Mutations in a nanobody designed against a nickel-type superoxide dismutase maturation protease

A tryptophan at the end of a strand, flanked by other aromatic residues, is the most distinctive feature of this site. The target is the nickel-type superoxide dismutase maturation protease of a Chloroflexota bacterium, possibly a single domain of it, and the binder is a nanobody (VHH). All structures and outcomes here reflect how a predictive model sees the interface, and none is a laboratory measurement.

Target sequence: MPGRRWRFAAFPMRIHGSSMLPLLPEGALVLAVPVSARTVLRVGDVVAARRPDRPQVELIKRISEIRAPGTYYLLGDNPLESTDSRHFGVVTQEHMTARVRWRYWPFPPRALS

Starting nanobody: QVQLVESGGGLVQAGGSLRLSCAASGRTSGILNMGWFRQAPGKERDIVAAINIDNGSPYYADSVKGRFTISRDNAKNTVYLQMNSLKPEDTAVYYCNADTFSEDSDSPEESWGQGTQVTVSS

This is the structural model for those sequences.
Amino acid sequence: MPGRRWRFAAFPMRIHGSSMLPLLPEGALVLAVPVSARTVLRVGDVVAARRPDRPQVELIKRISEIRAPGTYYLLGDNPLESTDSRHFGVVTQEHMTARVRWRYWPFPPRALS
Amino acid sequence: QVQLVESGGGLVQAGGSLRLSCAASGRTSGILNMGWFRQAPGKERDIVAAINIDNGSPYYADSVKGRFTISRDNAKNTVYLQMNSLKPEDTAVYYCNADTFSEDSDSPEESWGQGTQVTVSS
């Protein structure tokens, strides 16, 4: 039966900051899917992740490289306005919270990877 | 599934006004955006206006800014397009569109109405 704990549901999120310009401006609305230890992530995926050196900070970045199993190099799409793996290094799977799949606002809707 | 029903089309002289309505029914709780596209004969279907259902933010194509206003009534699951200062080039079939999500998919789905004809005579 659908609707149980063993099913991942998409959920809306609001984007903050400018690190993912031009695709994700401040206030953009997206659909995301939770990430677990078993989620397969790929280069090009947009993810929500906790910053490893400041885990209370959550950020949205794109996986640019997988450097080892479960170990990801994250970059913002807007490098001039992004604090990312160039600054804090790789991010492990345990810090990934969601895979961000679709921008539905601003119009028109766009897939993110 | 979401079903969309348009109404309010018709024949109007240039400079006139029309108000289109689109009522949504079915599984409406997942609707993210609603909007209007139009298609003139021999042309592709083009965006006219869209509205975010949660916060009411509108989007307008450049060709209709200042003349058309999109609005919503969430209690009725209905969006409206107020079309003022109509021009012959606004003649088209106008389609209601909705973007929806469901718990079973990580991508939005689109639903379309059947279309309503708007004809603007000179």
């Amino acid at each position: 039966m659908p609707g149980r704990r063993w099913r991942f549901a998409a959920f809306p999120m609001r984007i903050h900051g400018s690190s993912m310009l031009p695709l994700l401006p401040e206030g953009a609305l997206v659909l995301a899917v939770p990430v677990s230890a078993r989620t397969v992530l790929r280069v090009g995926d947009v993810v929500a992740a906790r910053r490893p050196d400041r885990p209370q900070v959550e950020l949205i970045k794109r996986i640019s490289e997988i450097r080892a199993p479960g170990t990801y190099y994250l970059l913002g799409d807007n490098p001039l306005e992004s604090t990312d793996s160039r600054h804090f290094g790789v991010v492990t799977q345990e810090h990934m919270t969601a895979r961000v799949r679709w921008r539905y606002w601003p119009f028109p809707p766009r897939a993110l990877s | 599934q979401v079903q969309l029903v348009e109404s309010g089309g018709g024949l109007v002289q240039a400079g006139g006004s029309l108000r289109l309505s689109c009522a949504a029914s079915g599984r409406t709780s997942g609707i993210l955006n609603m909007g209007w596209f139009r298609q003139a004969p021999g042309k592709e279907r083009d965006i006219v206006a869209a509205i975010n259902i949660d916060n009411g933010s509108p989007y307008y194509a450049d060709s209709v800014k200042g003349r058309f206003t999109i609005s919503r009534d969430n209690a009725k699951n209905t969006v409206y397009l107020q079309m003022n200062s109509l021009k012959p080039e606004d003649t088209a079939v106008y389609y209601c569109n909705a973007d929806t999500f469901s718990e079973d998919s990580d991508s939005p789905e689109e639903s379309w109405g059947q279309g309503t004809q708007v004809t603007v005579s000179s």

Numbering is sequential along each chain and follows no antibody scheme. At the start, the target's W105 lies against the binder's N33 (CDR1) and N52, S57 and Y59 (CDR2). Target F107 meets binder A50, Y59 and the framework residues F37 and I47, while CDR3 reaches target A9, L31, R101 and W102. Each step mutates the running best and is compared with it.

Step 1. D99Y, in CDR3, is predicted to improve binding greatly. The aspartate only grazes target F107 and P109, whereas the tyrosine rests against target Y104 and P109. An aromatic ring probably suits these nonpolar surfaces better than a short, charged side chain that is costly to strip of water. Binder E103 loses its contact with target A9, but the mutant still becomes the running best.

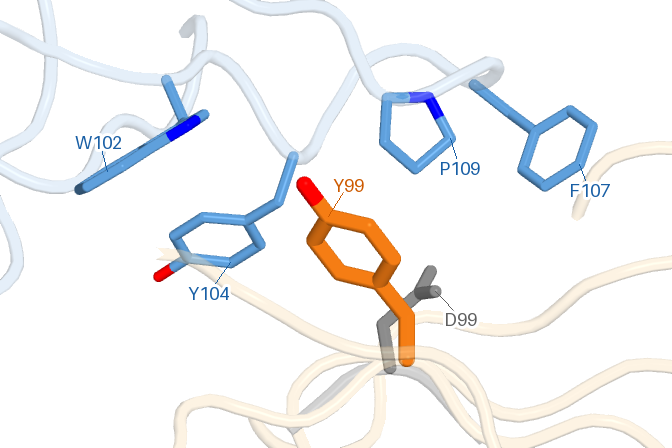
D99Y near target W102, Y104, F107 and P109, with the old side chain in gray, the new one in orange and target residues in blue. Each close-up shows one of several predicted models, with close polar atoms joined by dashes; a bond that most other predictions lack is treated as absent in the text.

Step 2. N52V, in CDR2, is strongly disfavored by the calculation. Valine keeps the asparagine's contact with target W105 and adds target L29, and binder F37 settles against target F107. Binder N33, however, loses its contact with W105. The shape or polarity of asparagine may help arrange the binder's loops around the tryptophan, so N52 stays.

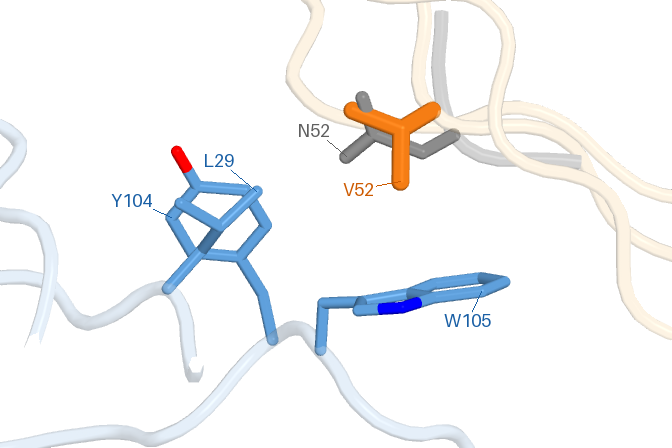
N52V with target L29, Y104 and W105.

Step 3. N33I, in CDR1, is less likely to bind, by the model. The asparagine forms a hydrogen bond to the backbone of target Y104 and lies against W105. Isoleucine touches target Y104, W105, F107 and P109, but its side chain cannot form that bond. Elsewhere, binder D106 gains a salt bridge to target R99, while binder A50 leaves W105 and binder Y99 leaves Y104. The added nonpolar contact apparently does not repay these losses, and the mutation is dropped.

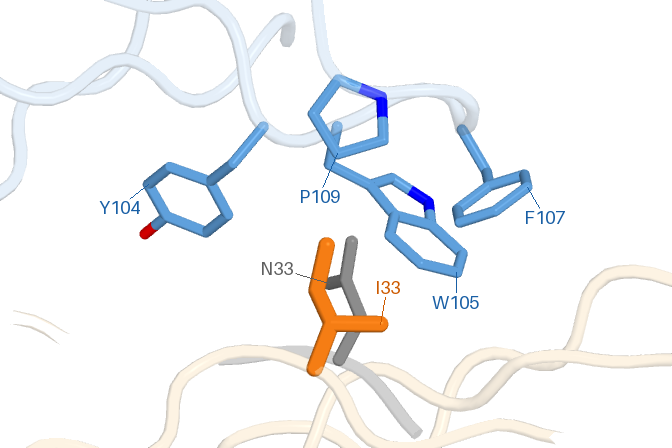
N33I with target Y104, W105, F107 and P109.

Step 4. I51L, in CDR2, is predicted to be neutral. Both isomers only brush target W105, so moving the side-chain branch changes little at the interface. The running best keeps I51.

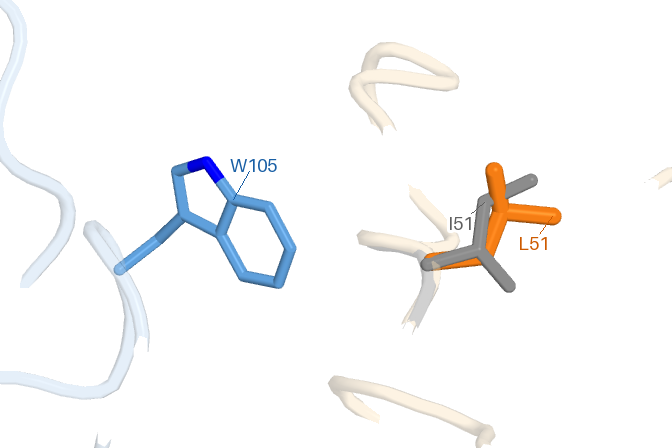
I51L beside target W105.

Step 5. E103L, in CDR3, scores about level with the running best. The glutamate has no lasting contact with the target, and leucine only skims target F8 and A10. A hydrophobic side chain seems to offer little this far toward the edge, and it is not adopted.

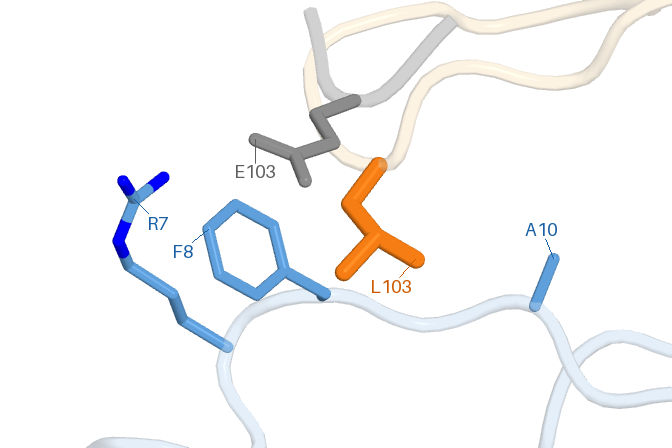
E103L with target R7, F8 and A10.

Step 6. Y99S is predicted to impair binding severely. The tyrosine's contacts with target Y104 and P109 disappear, serine finds no stable partner, and the binder shifts on the target. Together with step 1, this suggests that the value of tyrosine lies in its large ring, since a small uncharged residue cannot stand in for it. Y99 is retained.

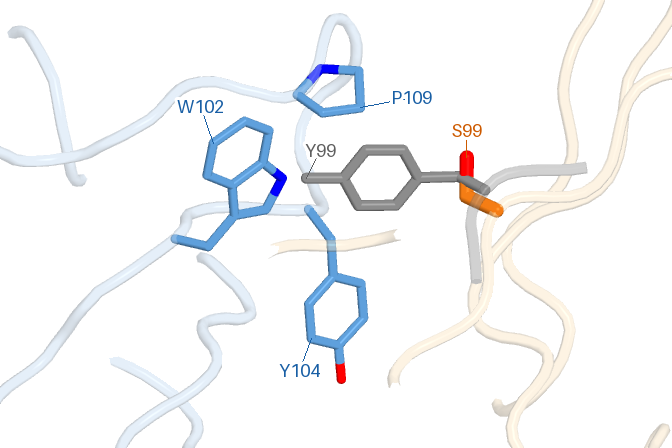
Y99S with target W102, Y104 and P109.

Step 7. Y99S and F101M, both in CDR3, together score far below the running best. The binder adopts a different pose, in which S99 touches target Y104 but not P109. M101 lies against target R14 and L29, whereas the phenylalanine meets A10 and L31. Y99S alone is already strongly disfavored, so the result says little about methionine except that it provides no rescue. Both mutations are discarded.

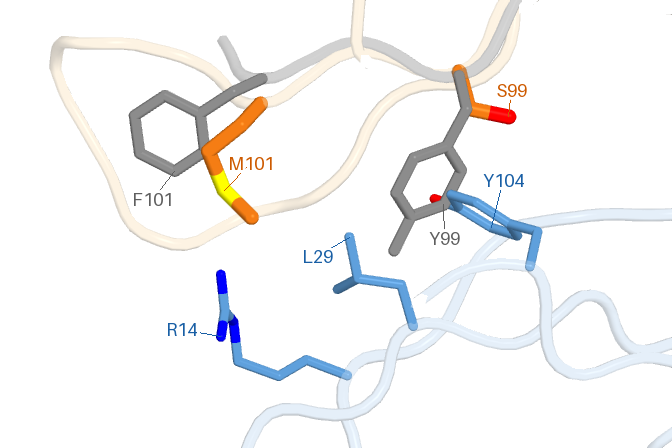
F101M and Y99S with target R14, L29 and Y104, the old binder laid onto the new pose.

Step 8. L32M in CDR1, combined with S107R in CDR3, is disfavored by the calculation. Methionine preserves the leucine's contacts with target L31 and Y104. The serine sits against target W102, which the arginine hardly reaches. A long, charged side chain may fit poorly there, or flexible methionine may fill its space less well than leucine. The two effects cannot be separated, and neither mutation is kept.

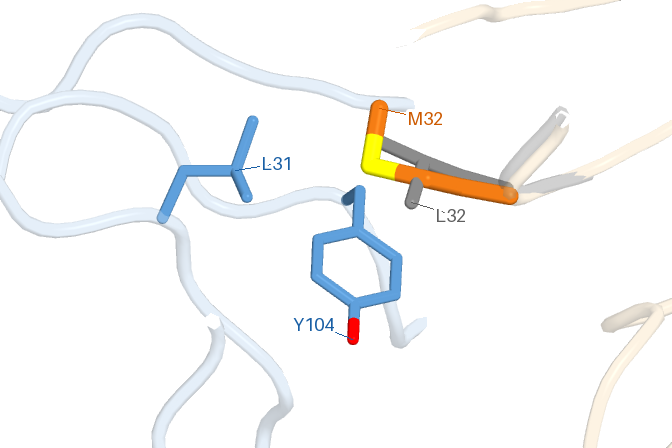
L32M with target L31 and Y104.

Step 9. N33Y is predicted to be deleterious. The tyrosine lies against target W105, F107 and P109, but the hydrogen bond to the backbone of target Y104 is gone. As with isoleucine, a larger side chain reaches more of the nonpolar patch and still fares worse. The shared loss of that bond is a plausible cause, and N33 remains.

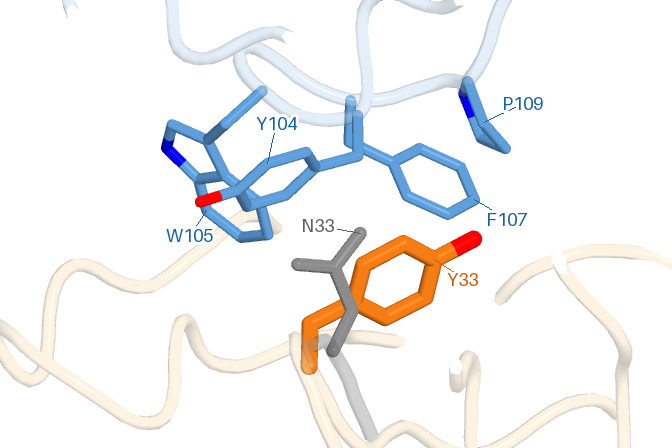
N33Y with target Y104, W105, F107 and P109.

Step 10. N33D with D106S, in CDR1 and CDR3, is far less likely to bind, by the model. No reliable placement of the binder emerges, so the new contacts are unknown. In the running best, N33 bonds to the target backbone and D106 only grazes target W6, R101 and W102. Aspartate resembles asparagine in shape but is charged and lacks the amide's hydrogen-bond donor. That makes N33D the likelier cause, though it is not tested alone. The pair is rejected.

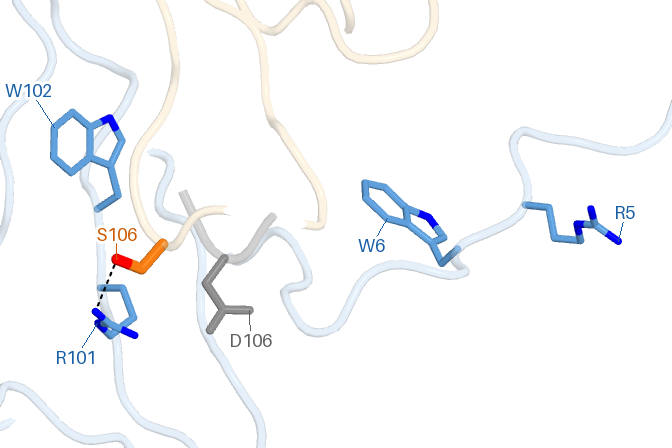
D106S with target R5, W6, R101 and W102.

Step 11. The calculation strongly disfavors N52S with Y59Q, both in CDR2. Serine still touches target W105. Glutamine keeps the tyrosine's contacts with W105 and F107, adds target P106 and forms a hydrogen bond to the F107 backbone. Binder F37 and Y99 gain contact with F107, and binder D54 with target L29, but Y99 leaves target Y104 and binder F101 leaves target A10. The new contacts may not make up for the missing ring or the shorter residue 52, and neither mutation is carried forward.

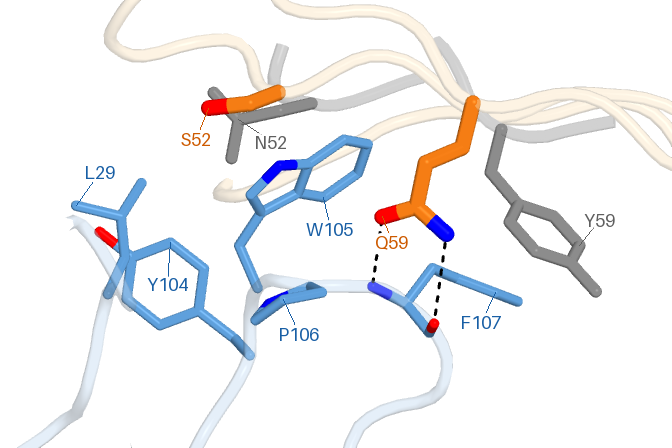
Y59Q and N52S with target L29, Y104, W105, P106 and F107.

Step 12. P58Y, in CDR2, leaves predicted binding about unchanged. Proline and tyrosine alike make only glancing contact with target W105. The added ring finds no real partner on the target, and the running best keeps its proline.

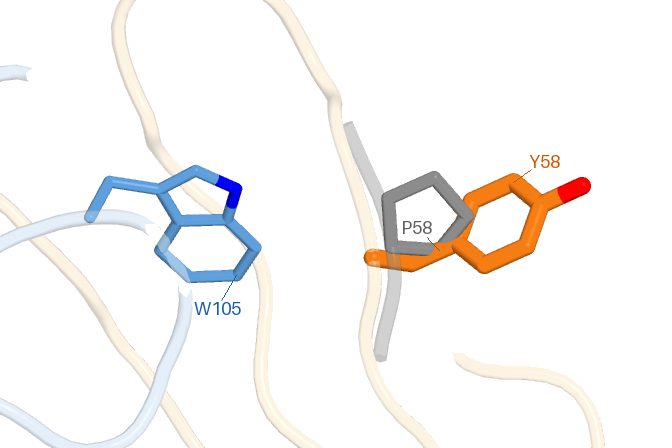
P58Y beside target W105.

Step 13. D104E, in CDR3, is neither favored nor disfavored by the calculation. The aspartate has no persistent target contact, and the longer glutamate just reaches target R5. Binder F101 gains contact with target W102, and binder D106 forms a salt bridge with target R7. These additions bring no evident benefit, perhaps because exposed charge pairs compete with water. D104 stays.

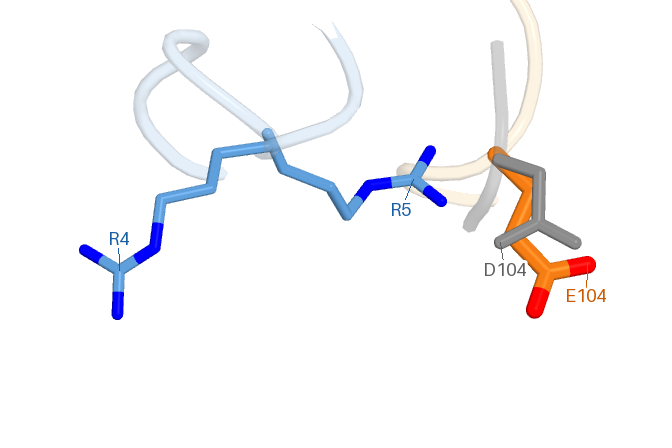
D104E with target R4 and R5.

Step 14. Y59R with D104I, in CDR2 and CDR3, is predicted to impair binding sharply. Arginine lies against target W105 and F107, as the tyrosine does, and isoleucine lightly touches target R7 and A9. Binder F37 gains contact with F107, while binder S107 loses target W102. Arginine can stack against aromatic rings but may replace tyrosine poorly here, although D104I could also contribute. Both mutations are set aside.

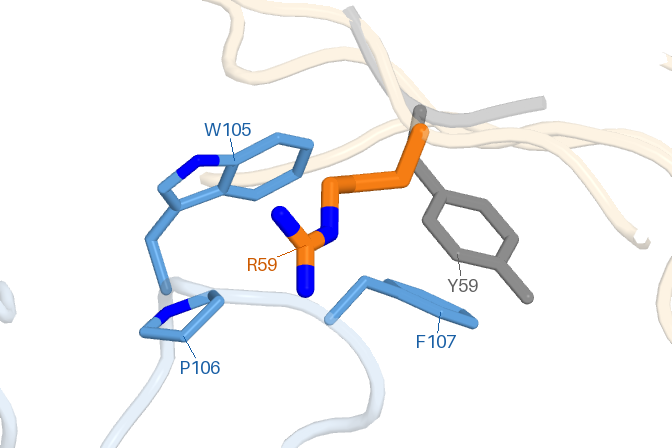
Y59R with target W105, P106 and F107.

Step 15. Y59N on its own scores far below the running best. Asparagine still touches target W105 and F107, and binder F37 again meets F107, so the list of partners does not explain the drop. Glutamine, arginine and asparagine all lack the aromatic ring, and this step isolates a change at position 59. A broad, rigid face against the target's aromatic residues is probably what matters, and Y59 is retained.

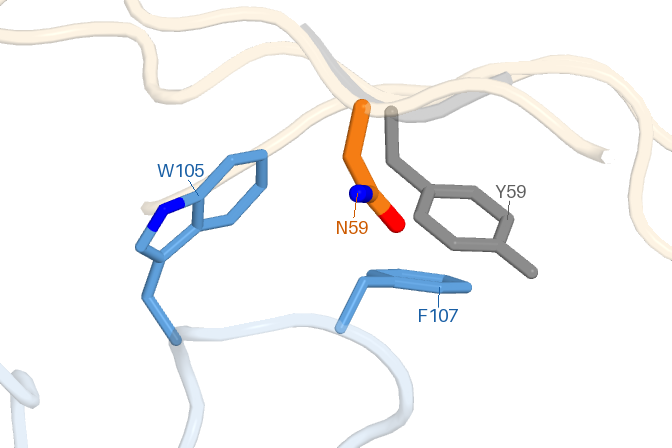
Y59N with target W105 and F107.

Step 16. F101S with D106G, both in CDR3, is predicted to be beneficial. The phenylalanine's contacts with target A10 and L31 are lost, and serine makes no stable ones. Glycine skims target A9, A10 and L31, whereas the aspartate grazes W6, R101 and W102. The unmutated binder residue S105 now rests against target W6 and forms a backbone-to-backbone hydrogen bond with A10. Less bulk and a more flexible backbone may let CDR3 settle against the target's N-terminal loop. Neither mutation can be credited alone, and both enter the running best.

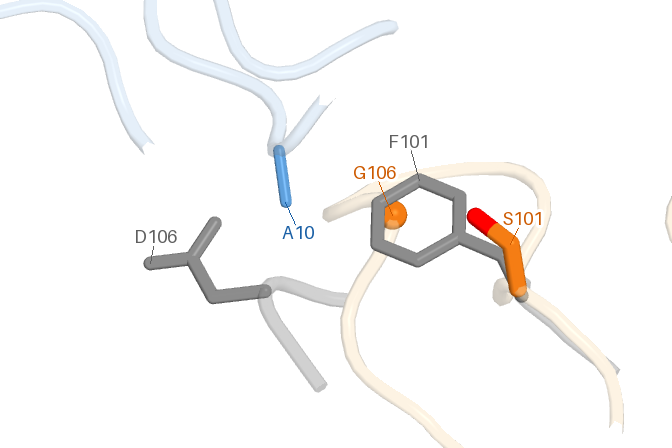
D106G and F101S with target A10, the old binder laid onto the new pose.

Step 17. S57L, in CDR2, is about as likely to bind as the running best, by the model. Serine and leucine both lie against target W105, and the larger side chain gains no new partner. The position appears to tolerate extra bulk without profiting from it, so S57 is kept.

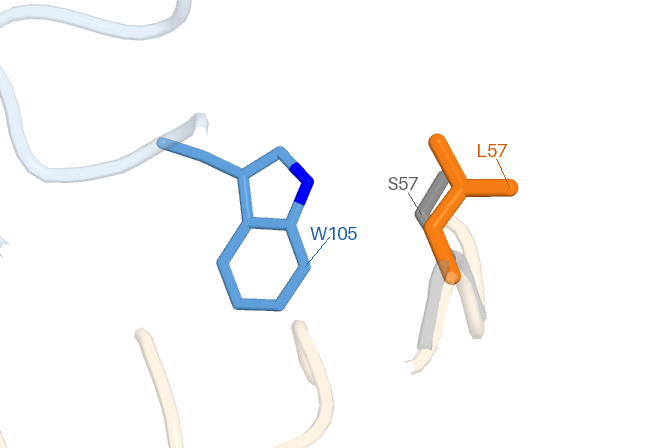
S57L beside target W105.

Step 18. A50I, in CDR2, is predicted to be highly deleterious. The alanine's methyl group fits against target W105 and F107, and with isoleucine the model cannot place the binder with confidence. A larger, branched side chain probably takes up room that the target's rings need. A50 remains.

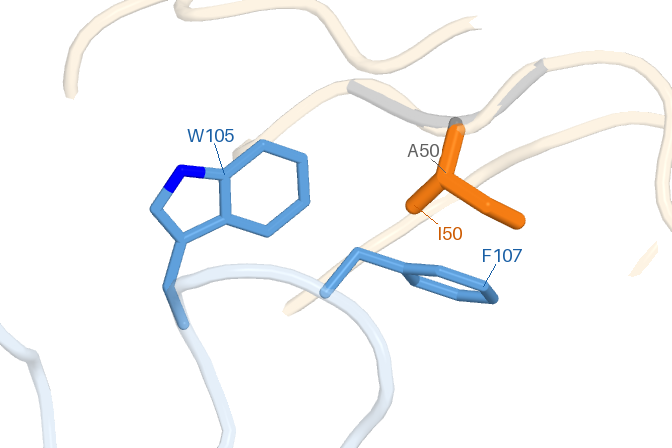
A50I with target W105 and F107, the variant laid onto the earlier design's pose.

Step 19. D104Y with S105T, both in CDR3, is heavily disfavored by the calculation. The variant has no dependable pose. In the running best, binder D104 brushes target R4, W6 and A9, and binder S105 holds the contact with W6 and the backbone bond to A10. Either a bulky ring or threonine's added methyl group could disturb this arrangement, but the cause is unresolved. Neither mutation is kept.

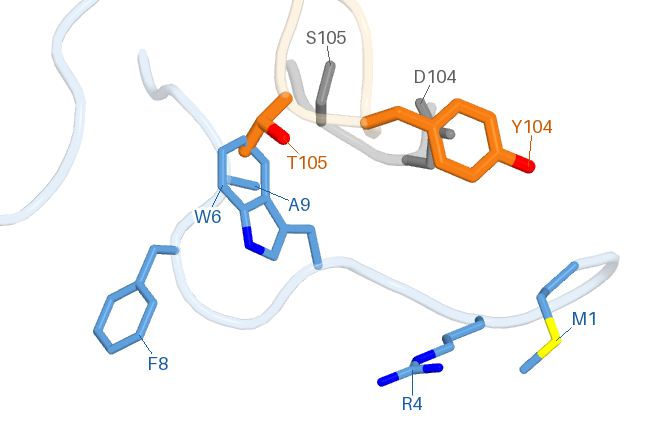
S105T and D104Y with target M1, R4, W6, F8 and A9, the variant laid onto the earlier design's pose.

The best design overall is that of step 16, which carries D99Y, F101S and D106G. It is far more likely to bind than the starting nanobody, by the model, and its interface is predicted with confidence.

Final nanobody: QVQLVESGGGLVQAGGSLRLSCAASGRTSGILNMGWFRQAPGKERDIVAAINIDNGSPYYADSVKGRFTISRDNAKNTVYLQMNSLKPEDTAVYYCNAYTSSEDSGSPEESWGQGTQVTVSS

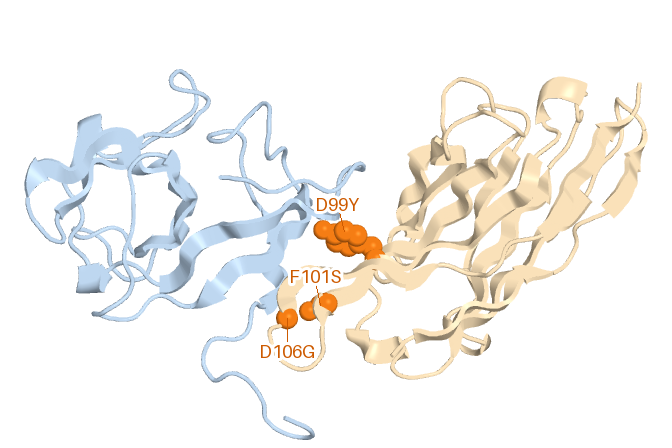
The whole final complex, with the target in pale blue, the binder in pale orange and the side chains that differ from the start as orange spheres.

On this target, the predictions favor a binder that fits closely around the aromatic residues Y104, W105 and F107. They favor tyrosine at binder position 99, against target Y104 and P109, and at position 59, against target W105 and F107. Position 50 does best with a small alanine. Asparagine is preferred at 52, beside W105, and at 33, where it bonds to the Y104 backbone. Binder L32, I47, S107 and P108 complete the modelled contact with target L31, W102, Y104 and F107. In CDR3, serine at 101 with glycine at 106 is favored, a pairing that accompanies the backbone bond from binder S105 to target A10.

The predictions argue against small or nonaromatic polar residues at binder positions 59 and 99, extra bulk at 50, and trading either asparagine for more nonpolar contact. The substitutions tried at 51, 57, 58 and 103, like glutamate at 104, offer no computed gain.